Target, the archaeal UPF0201 protein IPdc08_01048: MKISLKAVIYPTENSEKVSKAVKNIFPDLKLEVEKRKGYSVIKGKAKEIKALEKLYKMLRKEKILDTARNALMRTKQEDKVFFTINKQAAYVGRLNFSVESTLGAIEVEIEDGNIDVFIDWLAPETFEGKEI

Starting design, a 67-residue minibinder: GEEGELSEEEIERQVAEMEQQFQQYPELSARYARESRGLSAAQKLALQFRLQQEYVAAAMAAEEEEQ

Computed backbone of the complex, before any changes:
């Protein structure tokens, strides 16, 4: 399993606030800030599913498993999935998979040899609002 | 976001804050000064977001050409 995270920090954004937004969802992910000309990038990598434990719990607490599954299935390739998380929502401890963003989003890529098993683990199908 | 959710006063405050932040970016500041003439506060806010998007996109494209 390979987990990659990226978030662009725009000129009027605060690096510490964007880092907090990421940490609210991925507290165990090691983050590095890379300065570029005119912007910065937060990057995170992990190889263990433990880095996704908070995300797993938040999906169930906020009852958005169907939304998350649709996002994963829409972007699924052979061994990869992609999804984006709204920065402002993440900063206040909420999950929002909105694709619309004025200053980019938290971009997440997950690669796994058993990607369908991963999708079923993170965002299983539900029946009448319950995980099955 | 939506004008119905933000007062004109709050929009003006955000515009002013972003104008101050733009001063650290000479190219953004110059474009904003030129393009913001005659705009309302709501139009200035939208312009400030658009200019940043374009600024970062141009920087990324320039980096790709160096490879």
């Amino acid at each position: 399993m390979k987990i990659s995270l990226k978030a662009v920090i725009y000129p009027t954004e605060n690096s510490e606030k964007v880092s907090k937004a990421v940490k609210n969802i991925f507290p165990d992910l090691k983050l590095e800030v890379e300065k570029r000309k005119g912007y910065s990038v937060i990057k995170g990598k992990a190889k263990e599913i433990k880095a996704l434990e908070k995300l797993y719990k938040m999906l169930r607490k906020e009852k958005i498993l169907d939304t998350a599954r649709n996002a994963l299935m829409r972007t699924k390739q052979e061994d990869k999935v992609f999804f984006t998380i709204n920065k402002q929502a993440a900063y206040v401890g909420r999950l929002n998979f909105s694709v619309e963003s004025t200053l980019g989003a938290i971009e997440v890529e997950i690669e796994d040899g058993n990607i369908d098993v991963f999708i079923d683990w993170l965002a299983p199908e539900t029946f009448e609002g319950k995980e099955i | 976001g939506e004008e119905g959710e933000l007062s004109e006063e709050e929009i003006e405050r955000q515009v002013a804050e972003m104008e101050q932040q733009f001063q650290q970016y000479p190219e953004l500041s110059a474009r904003y000064a030129r393009e913001s003439r005659g705009l309302s506060a709501a139009q200035k806010l939208a312009l400030q977001f658009r200019l940043q998007q374009e600024y970062v996109a141009a920087a990324m494209a320039a980096e790709e050409e160096e490879q």

The target site comprised a loop bearing Tyr10, Pro11 and Thr12, a second bearing Thr102 and Leu103, and a patch formed by Val8 and Arg36 through Tyr39. The binder's third helix ran across all three, with its Gln52 hydrogen-bonded to target Thr12 and its Glu63 paired with target Arg36. The first two helices and their connecting loop gathered around target Pro11 and Thr12. All structures and outcomes here came from computer prediction rather than experiment. Mutations always refer to the binder.

### Variant 1

L28Y, Y55L, A59V and E63W together were expected to reduce affinity sharply. The complex could not be modelled reliably. Tryptophan cannot reproduce the salt bridge from binder Glu63 to target Arg36, one of several possible causes.

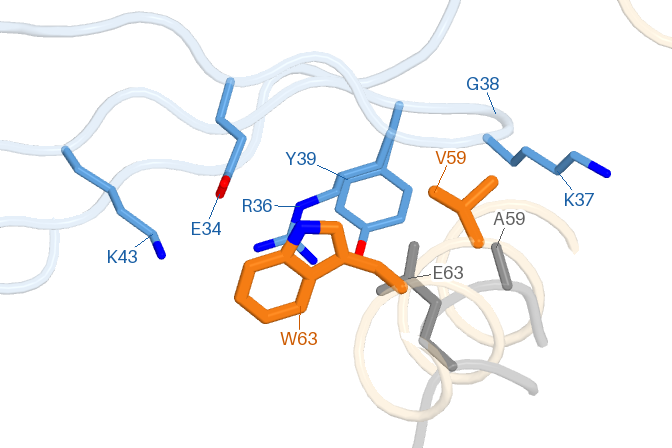
E63W and A59V laid onto the earlier pose, with old side chains gray, new ones orange and target residues, including Arg36 and Tyr39, blue. These views use one predicted model apiece and draw its polar contacts as dashes; some don't hold up in repeat predictions, and the text doesn't count them.

### Variant 2

A large reduction in affinity was expected from Q52Y and V56L. The binder's placement became uncertain. Its Gln52 had hydrogen-bonded to both the backbone and side chain of target Thr12, an arrangement that a bulky tyrosine probably could not match.

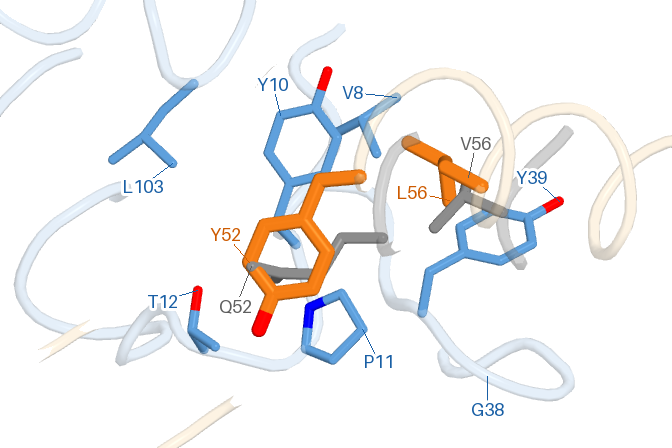
Q52Y and V56L beside target Tyr10, Pro11, Thr12 and Tyr39.

### Variant 3

Combining F22W, L28T, Y55F and E63Y was expected to reduce affinity greatly. No dependable complex emerged. The charge facing target Arg36 was gone, and side chains touching target Pro11 and Thr12 had changed too, obscuring the cause.

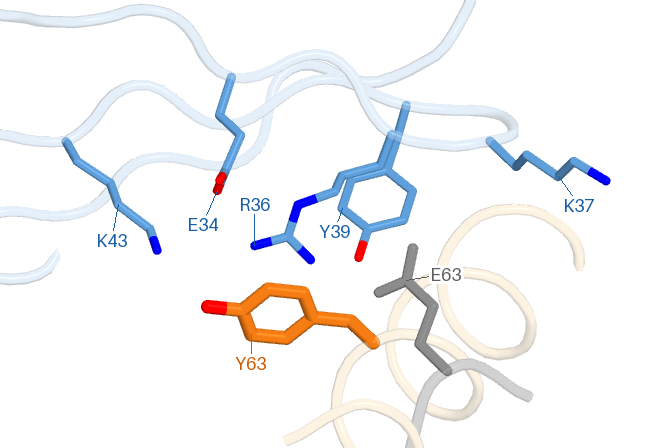
E63Y laid onto the earlier pose, near target Arg36 and Tyr39.

### Variant 4

With F22W and E63T, expected affinity fell steeply. The binding geometry was unresolved. Threonine is short and cannot form a salt bridge with target Arg36, while tryptophan may have crowded target Thr12.

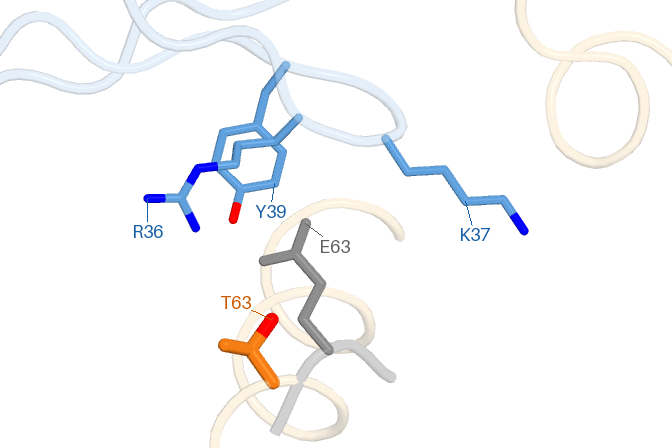
E63T near target Arg36, Lys37 and Tyr39.

### Variant 5

M18N with Q52Y was expected to reduce affinity substantially. Both original side chains had rested against target Thr12, and the variant had no reliable placement. A second loss involving Q52Y cast suspicion on it without isolating it.

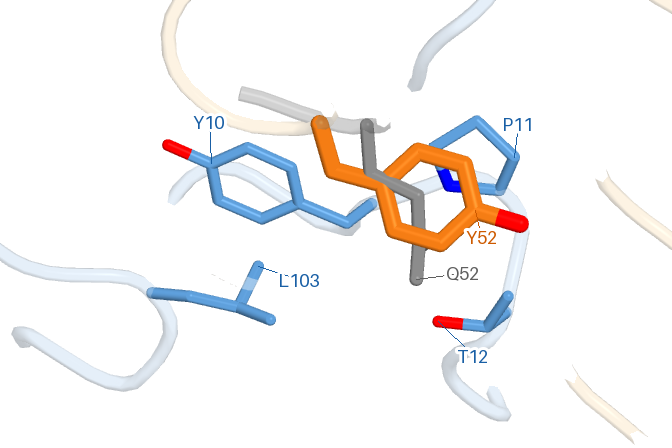
Q52Y among target Pro11, Thr12 and Leu103.

### Variant 6

For Y25E and Q53M, the prediction was much lower affinity. No trustworthy pose was found. Methionine cannot replace the hydrogen bond from binder Gln53 to the backbone of target Thr102, and glutamate may be a poor cover for the target's nonpolar Pro11.

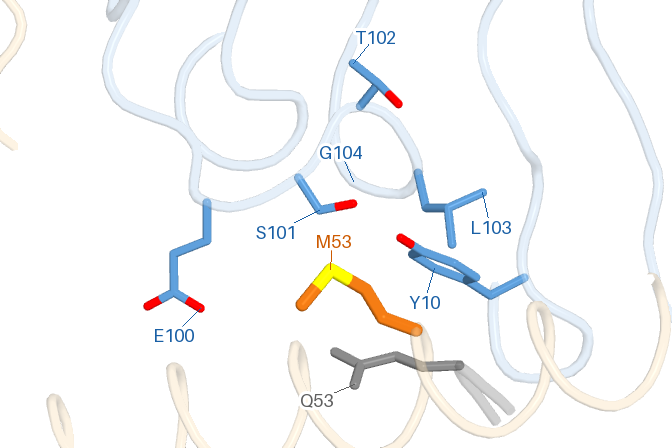
Q53M near target Tyr10, Thr102 and Leu103.

### Variant 7

Q21K, F22R, Q52F and Y55S were expected to reduce affinity severely. The interface could not be defined, plausibly because both glutamines that had hydrogen-bonded to target Thr12 were replaced and two positive charges were added nearby.

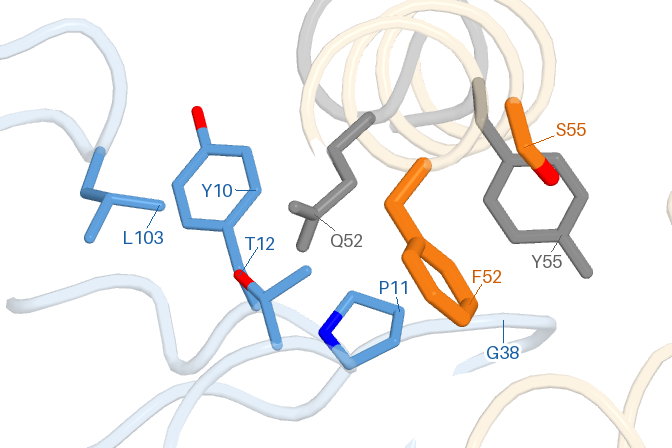
Q52F and Y55S around target Pro11, Thr12 and Gly38.

### Variant 8

Predicted affinity dropped heavily with Y25R, L28K, F49W and M60F. The binder could not be placed with confidence. Charged side chains replaced two that had covered target Pro11, and burying them there would probably be costly.

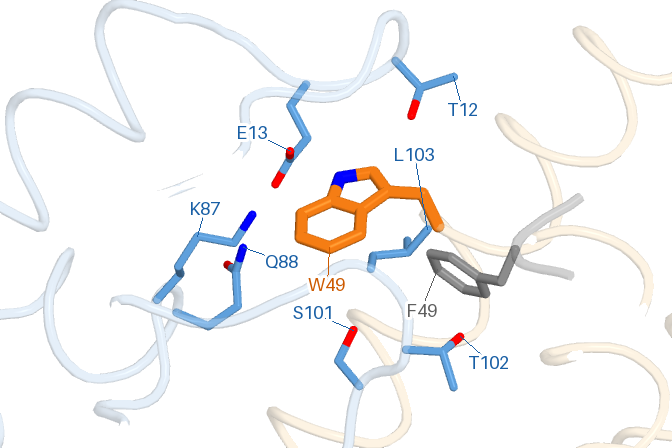
F49W beside target Thr102 and Leu103.

### Variant 9

The pair L28M and Y55F was expected to reduce affinity greatly. The binder shifted: its residue 28 moved from target Pro11 to Thr12, and its residue 55 lost hold of target Pro11 and Gly38. A new salt bridge from binder Glu66 to target Lys37 apparently did not compensate.

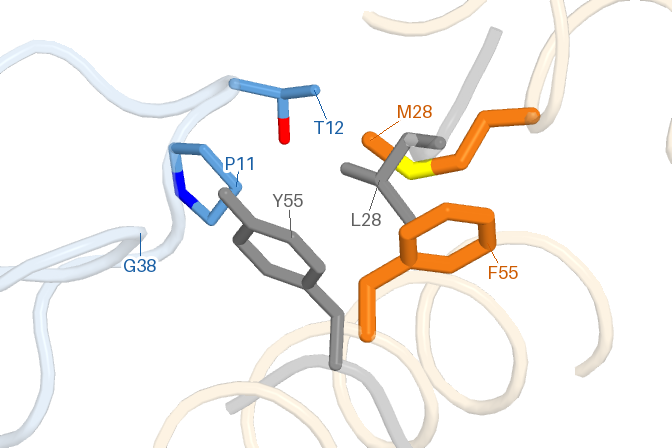
Y55F and L28M with target Pro11, Thr12 and Gly38.

### Variant 10

Q21I, F22L, Y55M and V56L brought a large expected reduction in affinity. The binder moved and made new contacts through its N-terminal region. However, its Tyr25, Leu28, Gln52 and residue 56 all left target Pro11, and its Ile21 lacked the former hydrogen bond to target Thr12. Contacts elsewhere seemed a poor substitute for this loop.

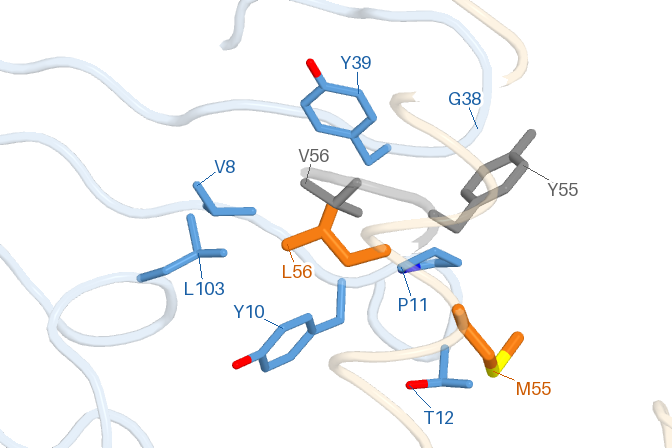
V56L and Y55M near target Val8, Tyr10, Pro11 and Tyr39.

### Variant 11

Much weaker binding was predicted for Q21L, F22Y, Y25N and L28F. Binder residues 21 and 22 still touched target Thr12, though leucine gave up the hydrogen bond. Binder residues 25 and 28 both lost target Pro11, again suggesting that covering this proline mattered.

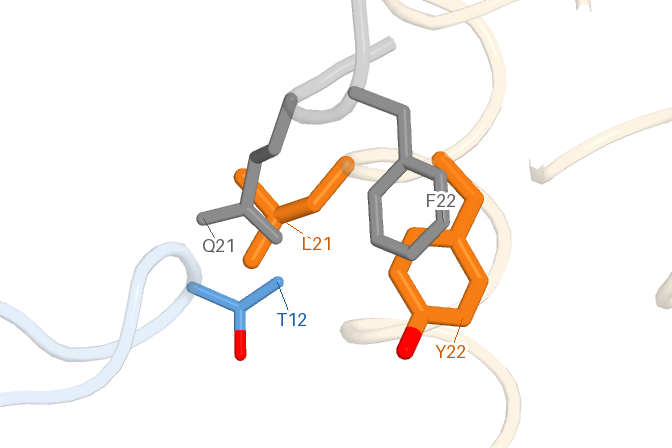
Q21L and F22Y beside target Thr12.

### Variant 12

Together, F49Y, Q52S, A59L and E63I were expected to reduce affinity sharply. The pose was uncertain. Serine may be too short to reach target Thr12 as glutamine had, and isoleucine offers no charge to target Arg36.

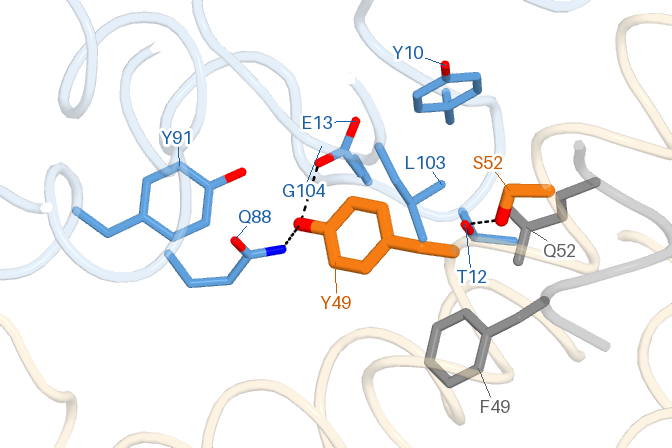
Q52S and F49Y near target Thr12 and Leu103.

### Variant 13

M18H and A59Q were expected to enhance affinity. Binder His18 still lay against target Thr12, and binder Gln59 against target Tyr39, perhaps covering more of the ring than alanine had. Binder Tyr25 gained target Gly38, while binder Tyr55 and Val56 lost target Pro11, so the contacts did not clearly explain the gain. Both mutations were carried forward in the best design so far.

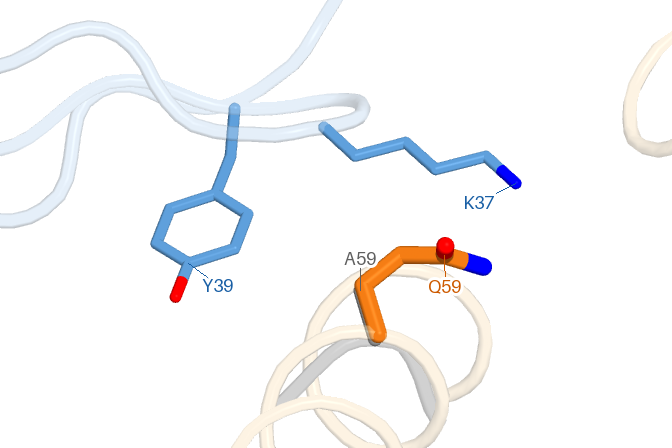
A59Q beside target Lys37 and Tyr39.

### Variant 14

Adding E2V, Y25M, F49Y and Y55F left expected affinity essentially unchanged. Binder Tyr49 added target Thr102 and binder Phe55 reached target Pro11, but binder Met25 lost target Gly38. Binder residue 2 made no lasting contact. The mutations were not kept.

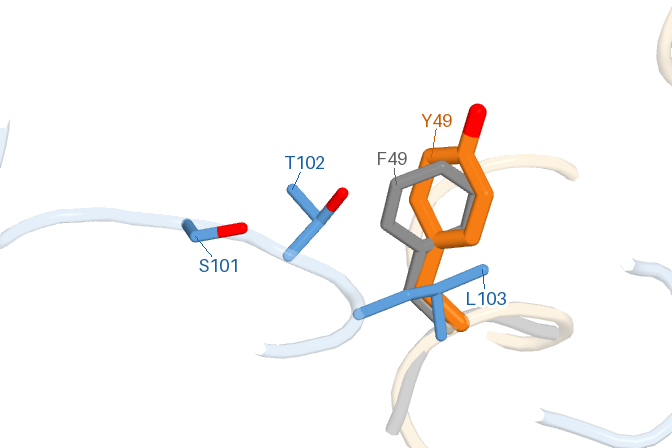
F49Y beside target Ser101, Thr102 and Leu103.

### Variant 15

H18F, Y25K, Q52H and M60F were expected to reduce affinity far below that of the best design so far. No reliable complex resulted. Histidine can form hydrogen bonds, but its ring may not meet target Thr12 with glutamine's geometry.

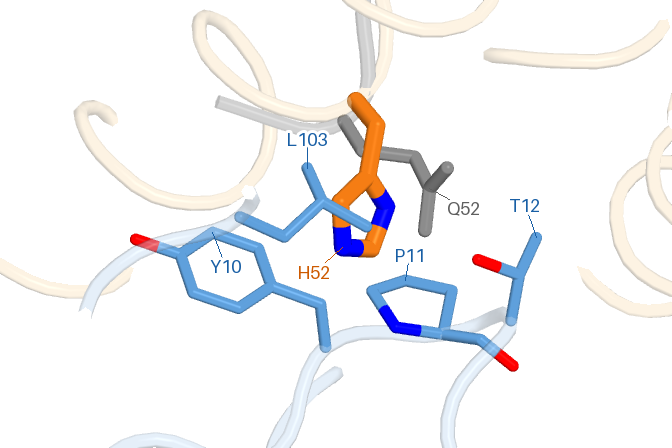
Q52H laid onto the earlier pose, near target Pro11, Thr12 and Leu103.

### Variant 16

Enhanced affinity was expected from Q14T, Q21V, F49Y and Q53R. Binder Val21 touched target Pro11 as well as Thr12, and binder Tyr49 touched target Thr102 as well as Leu103. Binder Arg53 preserved the hydrogen bond to the target Thr102 backbone, while binder Thr14 made no stable contact. The broader packing may explain the gain. All four mutations joined the best design so far.

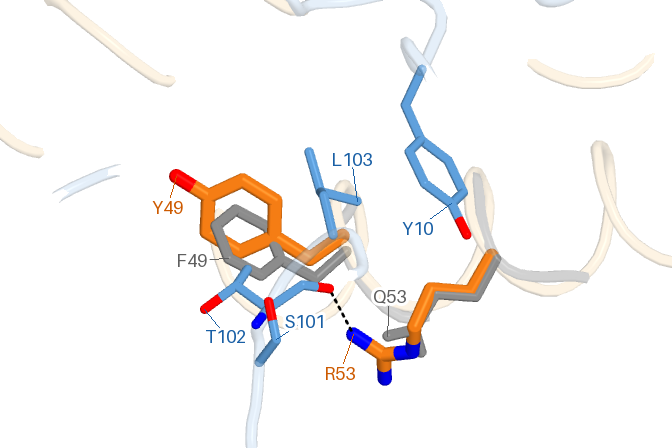
F49Y and Q53R near target Tyr10, Thr102 and Leu103.

### Variant 17

The set F22L, R53F, Q59E and E63R was expected to reduce affinity. Binder Arg63 put a like charge beside target Arg36, probably turning attraction into repulsion. Binder Phe53 traded the hydrogen bond to target Thr102 for contact with target Tyr10, and binder Val21 lost target Pro11.

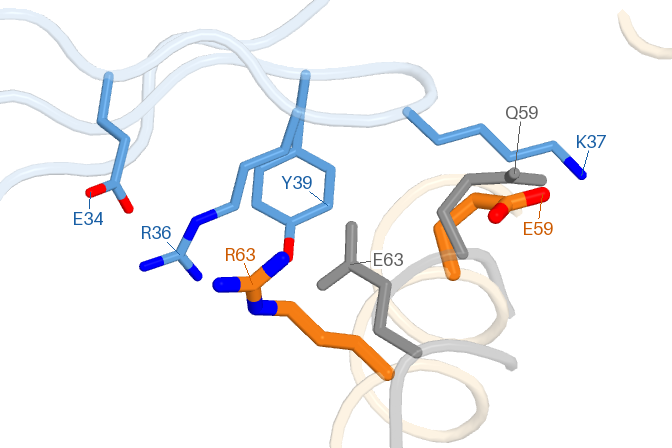
E63R and Q59E near target Arg36, Lys37 and Tyr39.

### Variant 18

Little change in affinity was expected from Y55F and E63D. Though shorter, aspartate kept the salt bridge to target Arg36 and the hydrogen bond to target Tyr39. Binder Phe55 touched target Pro11 and Gly38, suggesting that the hydroxyl was dispensable here. Neither mutation was retained.

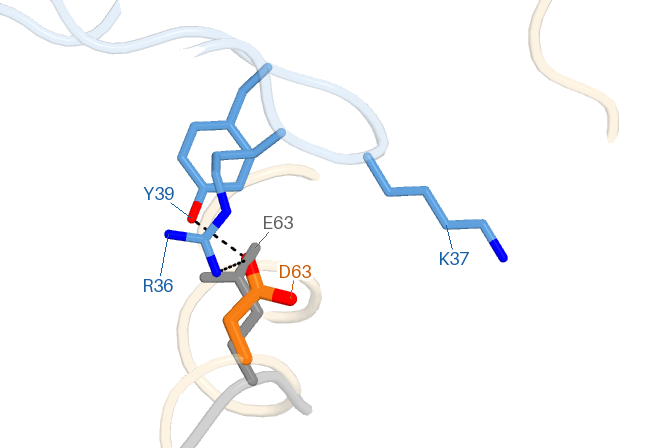
E63D beside target Arg36 and Tyr39.

### Variant 19

With Y25F, Q52E, M60Y and E63L, affinity was expected to fall greatly. The binder had no dependable placement. Glutamate lacks the hydrogen-bond donor that glutamine could offer target Thr12, and leucine cannot pair with target Arg36; either may have contributed.

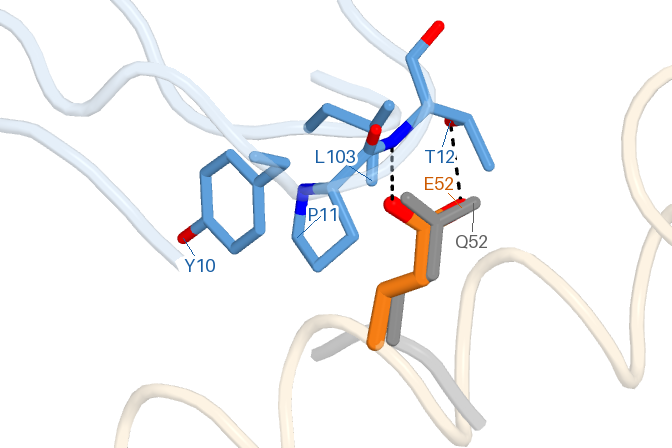
Q52E among target Pro11, Thr12 and Leu103.

### The best design and its lessons

The best design overall was variant 16, carrying Q14T, M18H, Q21V, F49Y, Q53R and A59Q: GEEGELSEEEIERTVAEHEQVFQQYPELSARYARESRGLSAAQKLALQYRLQREYVAAQMAAEEEEQ

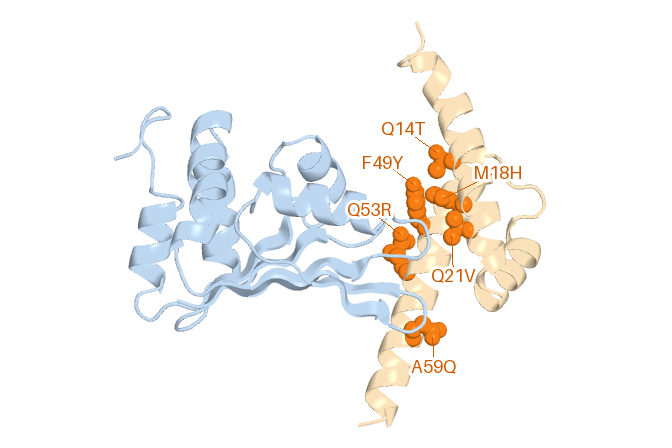
The final complex, with the target pale blue, the binder pale orange and side chains that differ from the start as orange spheres.

The predictions favored a binder that enclosed target Pro11 and Thr12, with its Gln52 supplying hydrogen bonds and its His18, Val21, Phe22, Tyr25 and Leu28 packed around them. Along the third helix, they favored an aromatic ring at 49 and a hydrogen-bond donor at 53 for the target's Thr102 loop, and an aromatic ring at 55 for target Gly38. Binder Val56, Gln59 and Met60 covered target Tyr39, and either glutamate or aspartate at binder position 63 suited target Arg36.

The predictions argued against replacing binder Gln52, Phe22 or Leu28, removing the acid at 63, placing a charge at 25, or enlarging 56 or 60. Because every variant combined mutations, these preferences were inferred from patterns rather than shown for single residues.